Interviewer: What surface of the target, anthranilate synthase, does this nanobody cover?

Designer: A helix and the neighbouring edge of a beta sheet, with exposed hydrophobic side chains bordered by acidic ones. The structures and binding outcomes we discuss all come from a prediction model, not from measurement.

Interviewer: The target sequence is: MILLIDNYDSFSYNLFQLIGEINPDIMVYRNDKISIDEIRELNPEAIILSPGPGRCENAGICIDIVKEFYTEIPILGVCLGHQAICTAFGAKVSYAKRLMHGKSSRISLDADSIFEGLPNEITVGRYHSLSLLEDTLPEELKIISKSNDDGEVMAVKHNEFDVYGLQFHPESILTPDGLRIMENFLNKV

The starting nanobody is: QVQLVESGGGLVQAGGSLRLSCAASGYTFRIGVAGWFRQAPGKEREGVAAMVFEDGRTLYADSVKGRFTISRDKGKNTVYLQMDSLKPEDTATYYCAALIEENSKYRRAHWGQGTQVTVSS

Predicted complex (target, then binder):
């Protein structure tokens, strides 16, 4: 079962559809409708933290999920969810270099299992006004992608555990390779 | 209990048309999203089309844009997939799927049993 934490995302179906192409067993909770104890009882195969409005500190249980489960359950954060992962490990999130409202960027990909089968550079959709302050990146996280347009950090991973943050939207029509990225995350045995 | 039942599949020649129906019981298509996925033998399941009930937004896979139309009949609690200009590569089992709010706390994915569509050349 895949647990999707919905951060009141206006386009939540896109992420559901992308996941459903890989694993049909999906439960969706809003970020203020589930507890840590309930997640432990559900014992999901993976947790996905959705996009959403505002700051990740106000995104319900998302930061607590990362802190509690990052060693036990694979976690993927998208946009706001990525920012919650960064914040959980002590990074700061502030205004992005550019405001992105449904625009594409070319991003460079470092070698990583989540990018297996992809070229070194892909096009992704971006829908954000906030981003990770690169100078605040904690030792636990490493950068695995940056935008060629503005140098913004586009993806991070935990050095030891299956925890990934994507600033871009793999579920967007502007991200043609999004299914491959999601497959690479969900097919981790 | 929520059940989704597909109908309207069958054999059709390339260039032809077919209309799939998905009827819900135990739930009224009012809030949430429903749509169609398909799976050909030996291939992964893919999303085909979807509709968000609150505002009527529609989404389509690139491979079917301009040929397939999702719609609904509020009075019959039914979602339709109109498939025009069918190609042999559209041959698949088609599944109705919905992300349904079972209570105010969470939503769960529900899937129909599937209906076969075969497009002959």
């Amino acid at each position: 079962m895949i647990l999707l934490i919905d951060n009141y995302d206006s386009f939540s179906y896109n992420l559901f559809q992308l996941i459903g192409e890989i694993n049909p067993d999906i439960m969706v909770y809003r970020n203020d409708k589930i507890s840590i104890d309930e997640i432990r009882e559900l014992n999901p195969e993976a947790i996905i933290l959705s996009p959403g409005p505002g700051r990740c500190e106000n995104a319900g249980i998302c930061i607590d999920i990362v802190k509690e489960f990052y060693t036990e359950i694979p976690i993927l954060g998208v946009c706001l969810g990525h920012q919650a992962i960064c914040t959980a490990f002590g990074a700061k999130v502030s205004y992005a270099k550019r405001l992105m409202h449904g625009k594409s960027s070319r991003i460079s990909l470092d070698a990583d299992s989540i990018f297996e089968g992809l070229p070194n550079e892909i096009t992704v959709g971006r829908y954000h006004s906030l981003s990770l302050l690169e100078d605040t990146l904690p030792e636990e996280l490493k950068i695995i992608s940056k935008s060629n347009d503005d140098g913004e950090v586009m993806a991070v991973k935990h050095n030891e555990f299956d925890v990934y943050g994507l600033q871009f939207h793999p579920e967007s029509i502007l991200t043609p390779d999004g299914l491959r990225i999601m497959e690479n995350f969900l097919n981790k045995v | 209990q929520v059940q989704l039942v597909e109908s309207g599949g069958g054999l059709v020649q390339a260039g032809g048309s077919l209309r799939l129906s998905c009827a819900a019981s135990g739930y009224t298509f009012r809030i949430g999203v429903a749509g169609w996925f398909r799976q050909a033998p030996g291939k992964e399941r893919e999303g085909v089309a979807a509709m968000v009930f609150e505002d009527g937004r529609t989404l389509y896979a690139d491979s079917v844009k301009g040929r397939f139309t999702i719609s609904r009949d509020k009075g019959k609690n039914t979602v339709y997939l109109q498939m025009d200009s069918l190609k042999p590569e559209d041959t698949a089992t088609y599944y109705c799927a919905a992300l349904i709010e079972e209570n105010s706390k969470y939503r769960r994915a529900h899937w129909g049993q599937g209906t076969q569509v075969t497009v002959s050349s």

Numbering each chain sequentially, without an antibody scheme, how do they meet?

Designer: The binder's CDR3 runs along the target's strand, pairing backbones at Ile26 and Val28. CDR1, CDR2 and the framework cover the target's helix, from Tyr13 to Glu21.

Interviewer: What does the binder mutation Tyr106Leu do in CDR3?

Designer: Predicted binding is unchanged. Leucine rests against the target's Met27 and Tyr29 just as tyrosine does, suggesting that an aromatic ring is optional here. The starting sequence remains the working design.

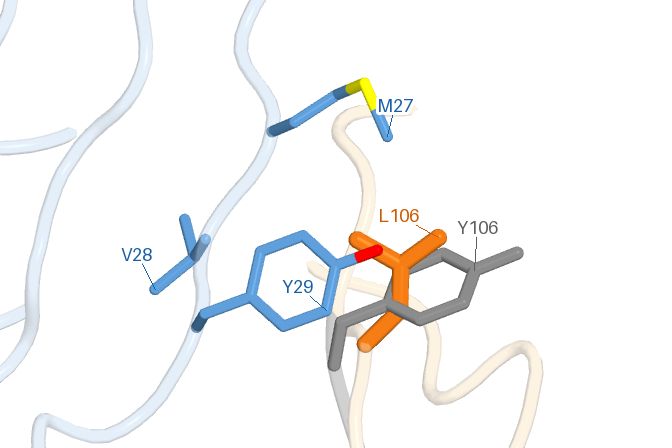
Tyr106Leu beside the target's Met27, Val28 and Tyr29, with the old side chain gray, the new one orange and target residues blue. The close-ups each come from a single predicted structure, whose polar contacts are dashed; the description keeps to bonds found in a majority of the models.

Interviewer: And Ser104Lys+Lys105Tyr, in the same loop?

Designer: Predicted binding is sharply reduced, so neither mutation stays. Ser104 only grazes the target's Lys33, while Lys105 forms a salt bridge with its Glu38. Tyrosine cannot supply that charge, and Lys104 might repel Lys33, but the mutant has no reliable modelled position to inspect.

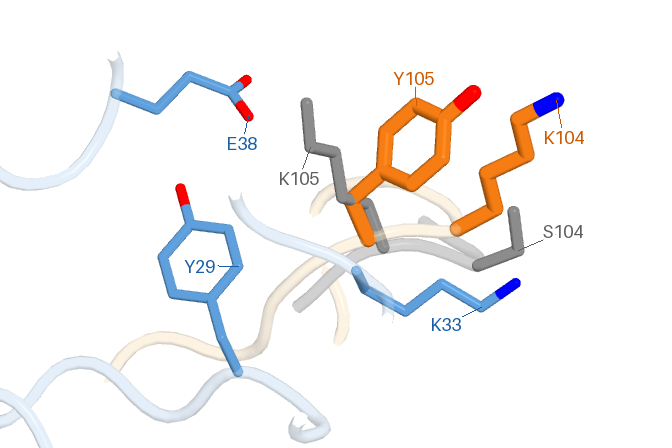
Ser104Lys+Lys105Tyr with the target's Tyr29, Lys33 and Glu38.

Interviewer: What about Lys105Arg+Arg107Tyr?

Designer: That pair is predicted to impair binding and is dropped. Arg107 normally pairs with the target's Asp6 and bonds to Val28 through its backbone. Position 105 stays positive, so losing the Asp6 salt bridge is the likelier cause, though the mutant's placement is uncertain.

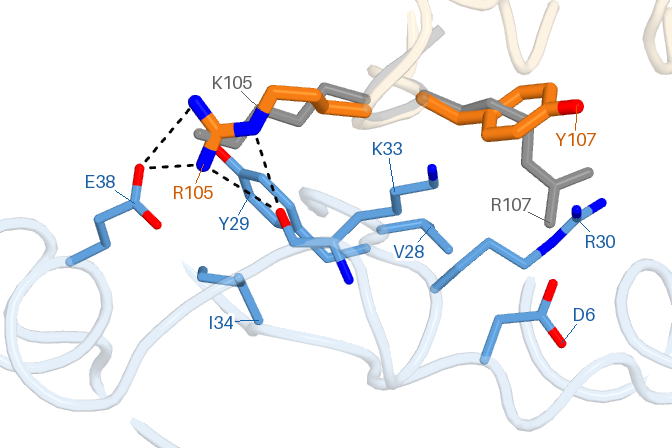
Lys105Arg+Arg107Tyr with target residues including Asp6, Val28 and Glu38.

Interviewer: How does Ala109Val fare?

Designer: Predicted binding is greatly reduced, and we keep alanine. It sits against the target's Phe16 and Ile26, hydrogen-bonding to the Ile26 backbone. No dependable complex emerges with valine, whose branched side chain probably crowds this close pairing.

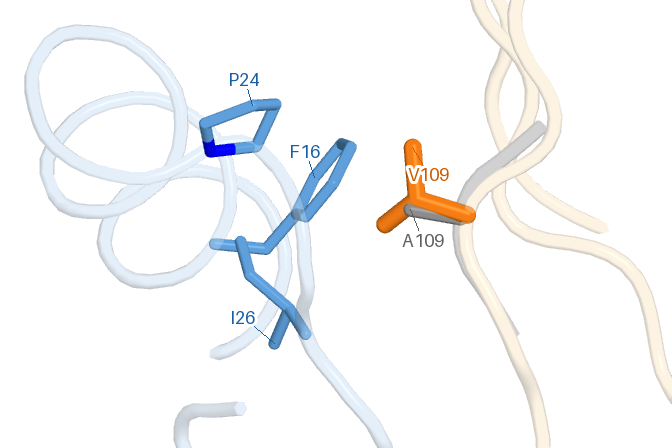
Ala109Val near the target's Phe16, Pro24 and Ile26.

Interviewer: And Ser104Leu+Arg108Leu?

Designer: This mutant is predicted to impair binding severely and is discarded. Arg108 lies against the target's Met27 and forms a salt bridge with Asp25, which leucine cannot do. With no trustworthy placement, I cannot separate that loss from added bulk at 104, near the target's Lys33.

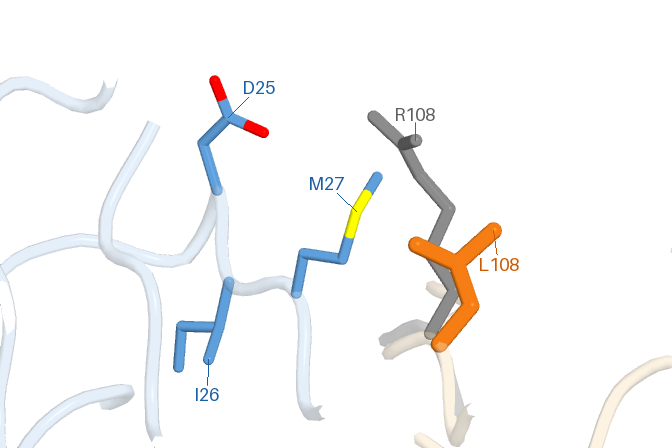
Arg108Leu beside the target's Asp25, Ile26 and Met27.

Interviewer: What happens with Leu59Arg+Ser104Gly?

Designer: Predicted binding is improved, and this becomes the working design. In CDR2, Arg59 keeps leucine's contact with the target's Tyr13 and adds a hydrogen bond to Asn14. Gly104 makes no lasting contact. Arginine's long stem and polar tip plausibly suit this mixed surface, although the two mutations are not separated.

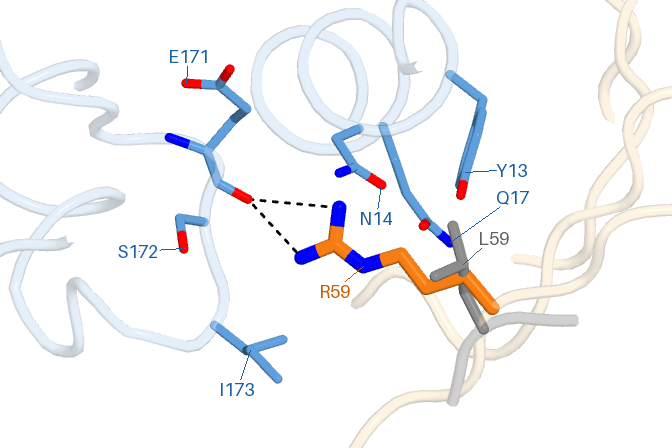
Leu59Arg with target residues including Tyr13, Asn14 and Glu171.

Interviewer: What does Ala109Pro do?

Designer: Predicted binding is drastically reduced, so alanine stays. Proline lacks the backbone NH used in strand pairing, and probably disrupts alanine's bond to the target's Ile26. The model finds no convincing arrangement for this mutant.

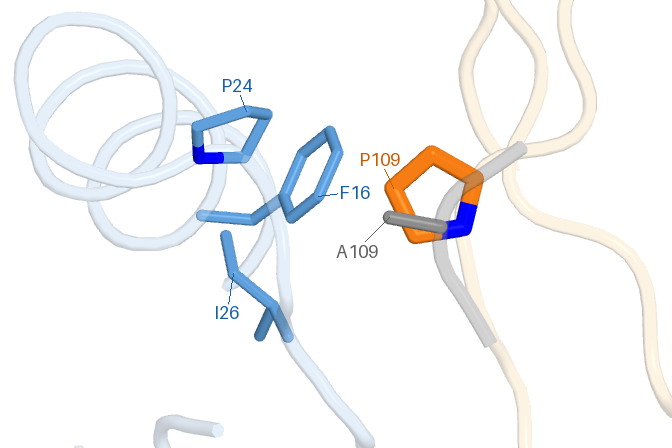
Ala109Pro near the target's Phe16, Pro24 and Ile26.

Interviewer: And Gly32Tyr+Ala109Ser?

Designer: Together they are predicted to improve binding greatly, and both join the working design. In CDR1, Tyr32 hydrogen-bonds to the target's Ser12, where glycine has no stable contact. Ser109 retains the strand pairing and adds hydrogen bonds to the target backbone at Pro24 and Ile26. A small hydroxyl seems to suit that tight space, but either mutation could contribute.

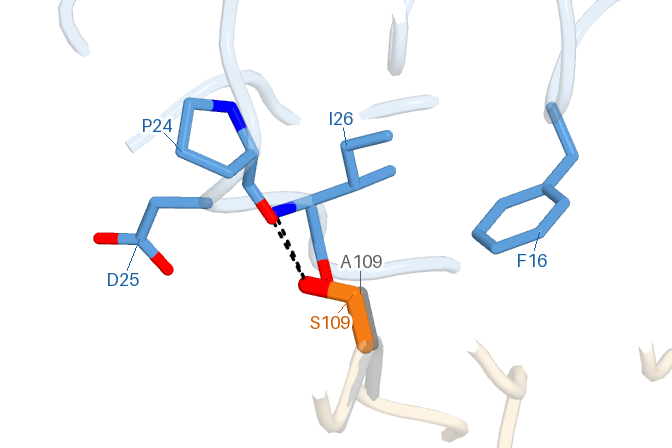
Ala109Ser with the target's Phe16, Pro24, Asp25 and Ile26.

Interviewer: What about Arg59Lys+Ala97Leu?

Designer: Predicted binding is reduced, and both are left behind. Lysine still bonds to the target's Asn14 but loses the hydrogen bond that Arg59 now makes to the Glu171 backbone. In CDR3, Leu97 presses on the target's Phe16, which alanine only brushes, while the binder's Trp111 loses its bond to the target's Pro24. Shorter reach or crowding could be responsible.

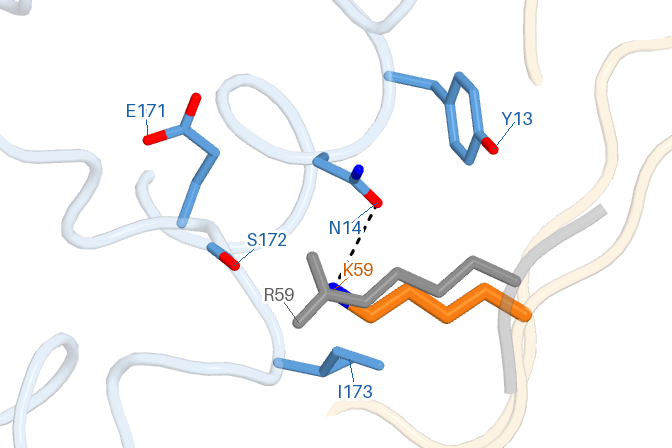
Arg59Lys with target residues including Tyr13, Asn14 and Glu171.

Interviewer: And Leu99Arg+Tyr106Arg, both in CDR3?

Designer: They are predicted to impair binding and are set aside. The old side chains cover the target's Phe16, Val28, Met27 and Tyr29. The mutant docks differently, with Arg99 bonding to the target's Ile22, Leu186 and Asn187, and Arg106 to Asn184, near the like-charged Arg180. Charged groups apparently suit the original hydrophobic patch poorly.

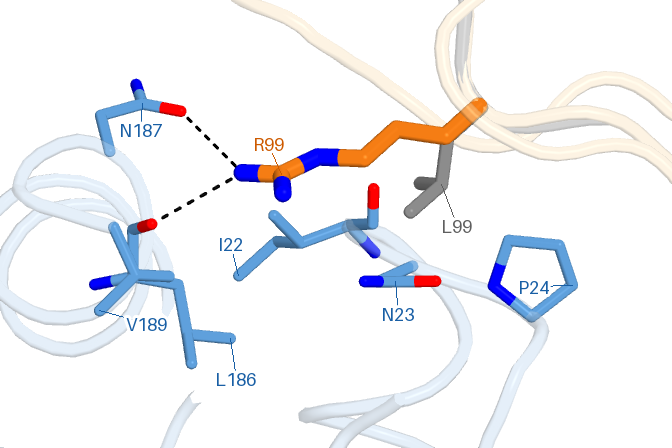
Leu99Arg near the target's Ile22, Asn23, Leu186 and Asn187, with the old binder overlaid on the new pose.

Interviewer: What comes of Arg107Tyr+Ser109Asn?

Designer: Predicted binding is heavily reduced, and the working design stands. Tyrosine removes the charge facing the target's Asp6, and asparagine may be too large for serine's niche beside Pro24 and Ile26. Both are inferences, since the mutant cannot be placed with confidence.

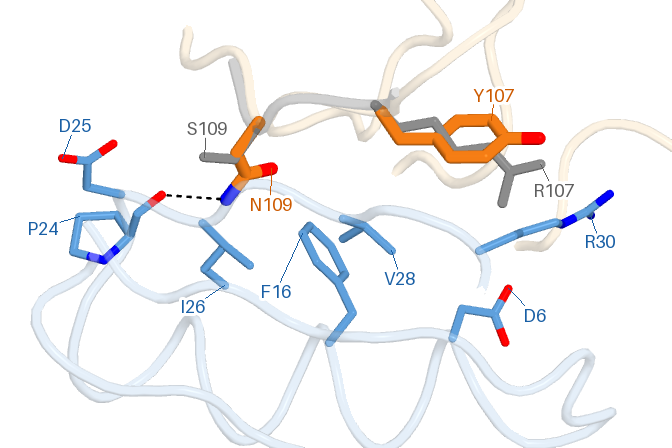
Arg107Tyr+Ser109Asn with target residues including Asp6, Pro24, Ile26 and Val28.

Interviewer: And Val52Gly, in CDR2?

Designer: It is predicted to improve binding, so it is carried forward. Glycine gives up most of valine's contact with the target's Tyr13, but the binder's Arg57 now meets Tyr13, Arg59 reaches Ile173 and Ala97 contacts Phe16. Removing bulk may let the neighbours settle closer.

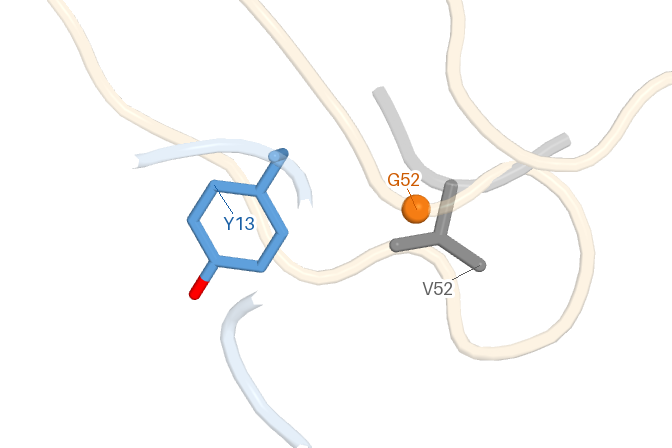
Val52Gly beside the target's Tyr13.

Interviewer: How about Arg59Leu+Lys105Glu?

Designer: Predicted binding is reduced, so we keep arginine and lysine. Leu59 touches the target's Asn14 and Gln17 but loses the hydrogen bonds to Asn14 and Glu171. Glu105 gives up the salt bridge to the target's Glu38. Either loss could matter.

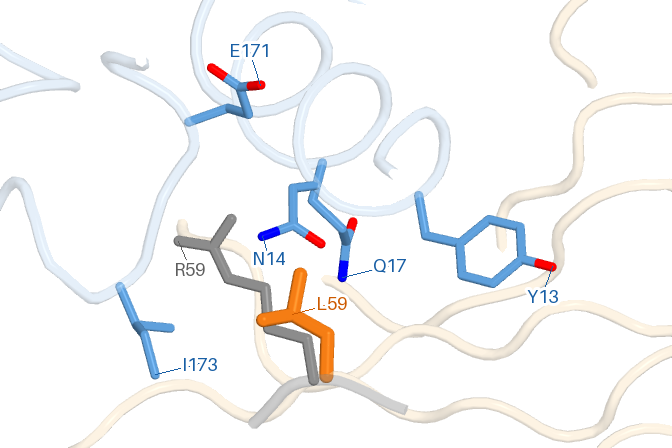
Arg59Leu with the target's Tyr13, Asn14, Gln17, Glu171 and Ile173.

Interviewer: And Lys105Ile+Tyr106Thr?

Designer: This pair is predicted to impair binding and is not adopted. Thr106 keeps contact with the target's Met27 and Tyr29, even adding a hydrogen bond to Tyr29. Ile105 lies against Tyr29 and Lys33 but cannot pair with Glu38. That missing salt bridge may be the cost, though threonine's smaller size could also count.

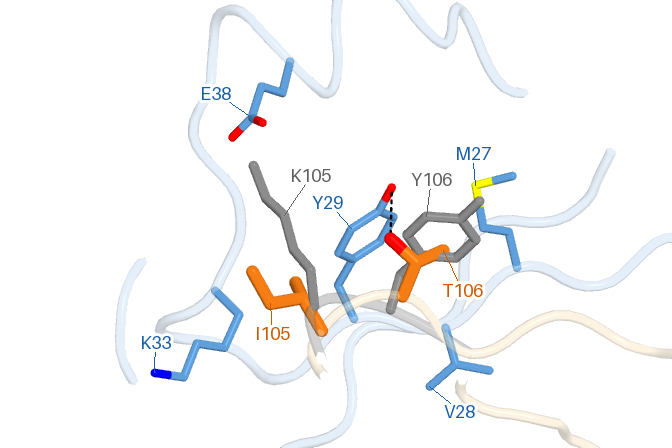
Lys105Ile+Tyr106Thr with target residues including Met27, Tyr29, Lys33 and Glu38.

Interviewer: What does Ala98Gly+Tyr106Phe do?

Designer: Predicted binding is essentially unchanged, as is the working design. Either residue at 98 in CDR3 only skims the target's Phe16. Phe106 covers Met27 and Tyr29 as before, suggesting that tyrosine's hydroxyl is dispensable.

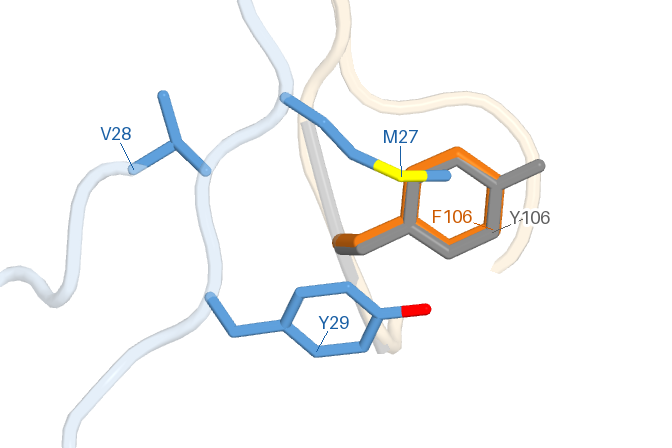
Tyr106Phe beside the target's Met27, Val28 and Tyr29.

Interviewer: And Tyr32Lys?

Designer: It leaves predicted binding about the same, and tyrosine stays. In the working design, Tyr32 now merely brushes the target's Asp6, Asp9, Ser12 and Arg30, and lysine holds no contact. This hints that Ser109 matters more in their joint gain, without proving it.

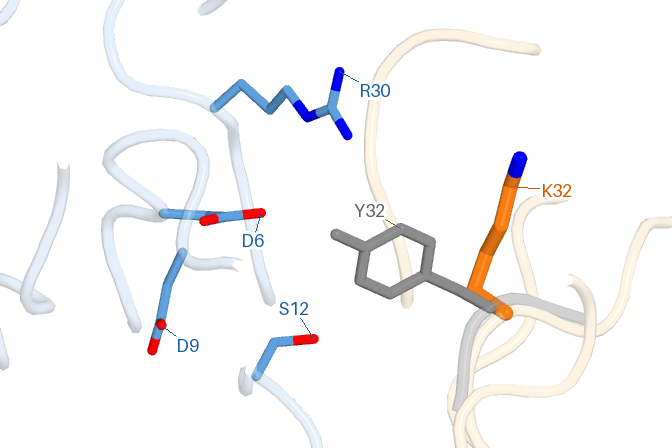
Tyr32Lys near the target's Asp6, Asp9, Ser12 and Arg30.

Interviewer: What about Arg57Gly+Gly104Glu?

Designer: Predicted binding is improved, and both enter the working design. In CDR2, Gly57 gives up arginine's contact with the target's Phe11 and most of that with Tyr13. Glu104 just reaches the target's Lys33, and the binder's Arg45 meets Pro24. Charge attraction to Lys33 may help, but these contacts do not clearly explain the gain.

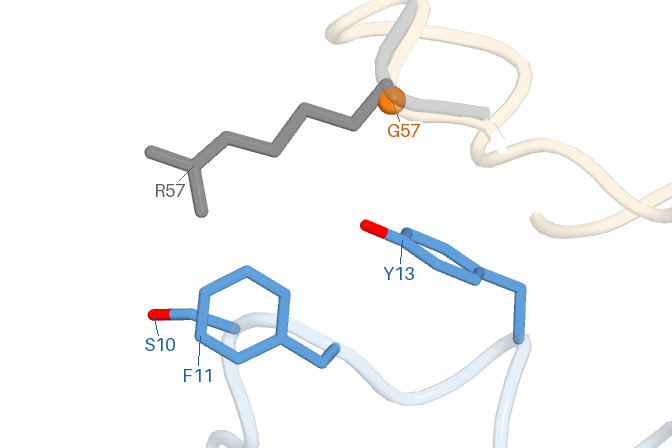
Arg57Gly near the target's Ser10, Phe11 and Tyr13.

Interviewer: Which design is best overall?

Designer: That last mutant, with predicted binding greatly improved over the start and a confidently modelled interface. It carries Gly32Tyr+Val52Gly+Arg57Gly+Leu59Arg+Ser104Glu+Ala109Ser.

Its sequence is: QVQLVESGGGLVQAGGSLRLSCAASGYTFRIYVAGWFRQAPGKEREGVAAMGFEDGGTRYADSVKGRFTISRDKGKNTVYLQMDSLKPEDTATYYCAALIEENEKYRRSHWGQGTQVTVSS

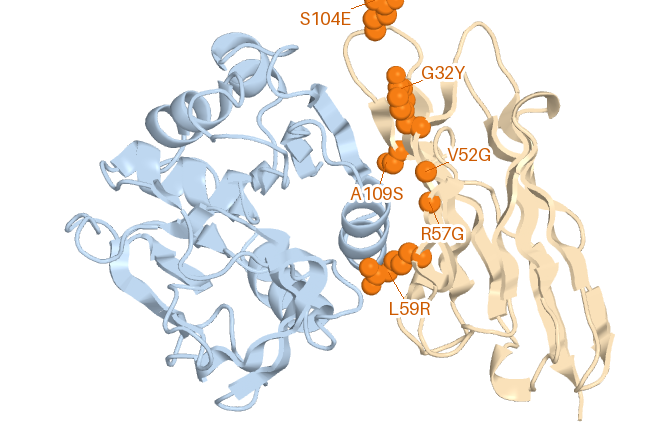
The whole final complex, with the target pale blue, the binder pale orange and side chains that differ from the start as orange spheres.

Interviewer: So what does this target want from a binder?

Designer: The predictions favor a CDR3 that pairs backbones with the target's Ile26 and Val28, with a small residue at 109, serine in the best design. They favor the binder's Lys105, Arg107 and Arg108 facing the target's Glu38, Asp6 and Asp25, although that evidence comes from double mutants. Hydrophobic side chains suit binder positions 99 and 106, with tyrosine, phenylalanine or leucine acceptable at 106.

Over the helix, they favor Arg59 reaching the target's Asn14 and Glu171, with glycine at 52 and possibly 57. The binder's Val33, Phe37 and Trp111 also line the interface, but are never varied. The predictions argue against valine or proline at 109, arginines over the hydrophobic patch, and giving up the CDR3 salt bridges.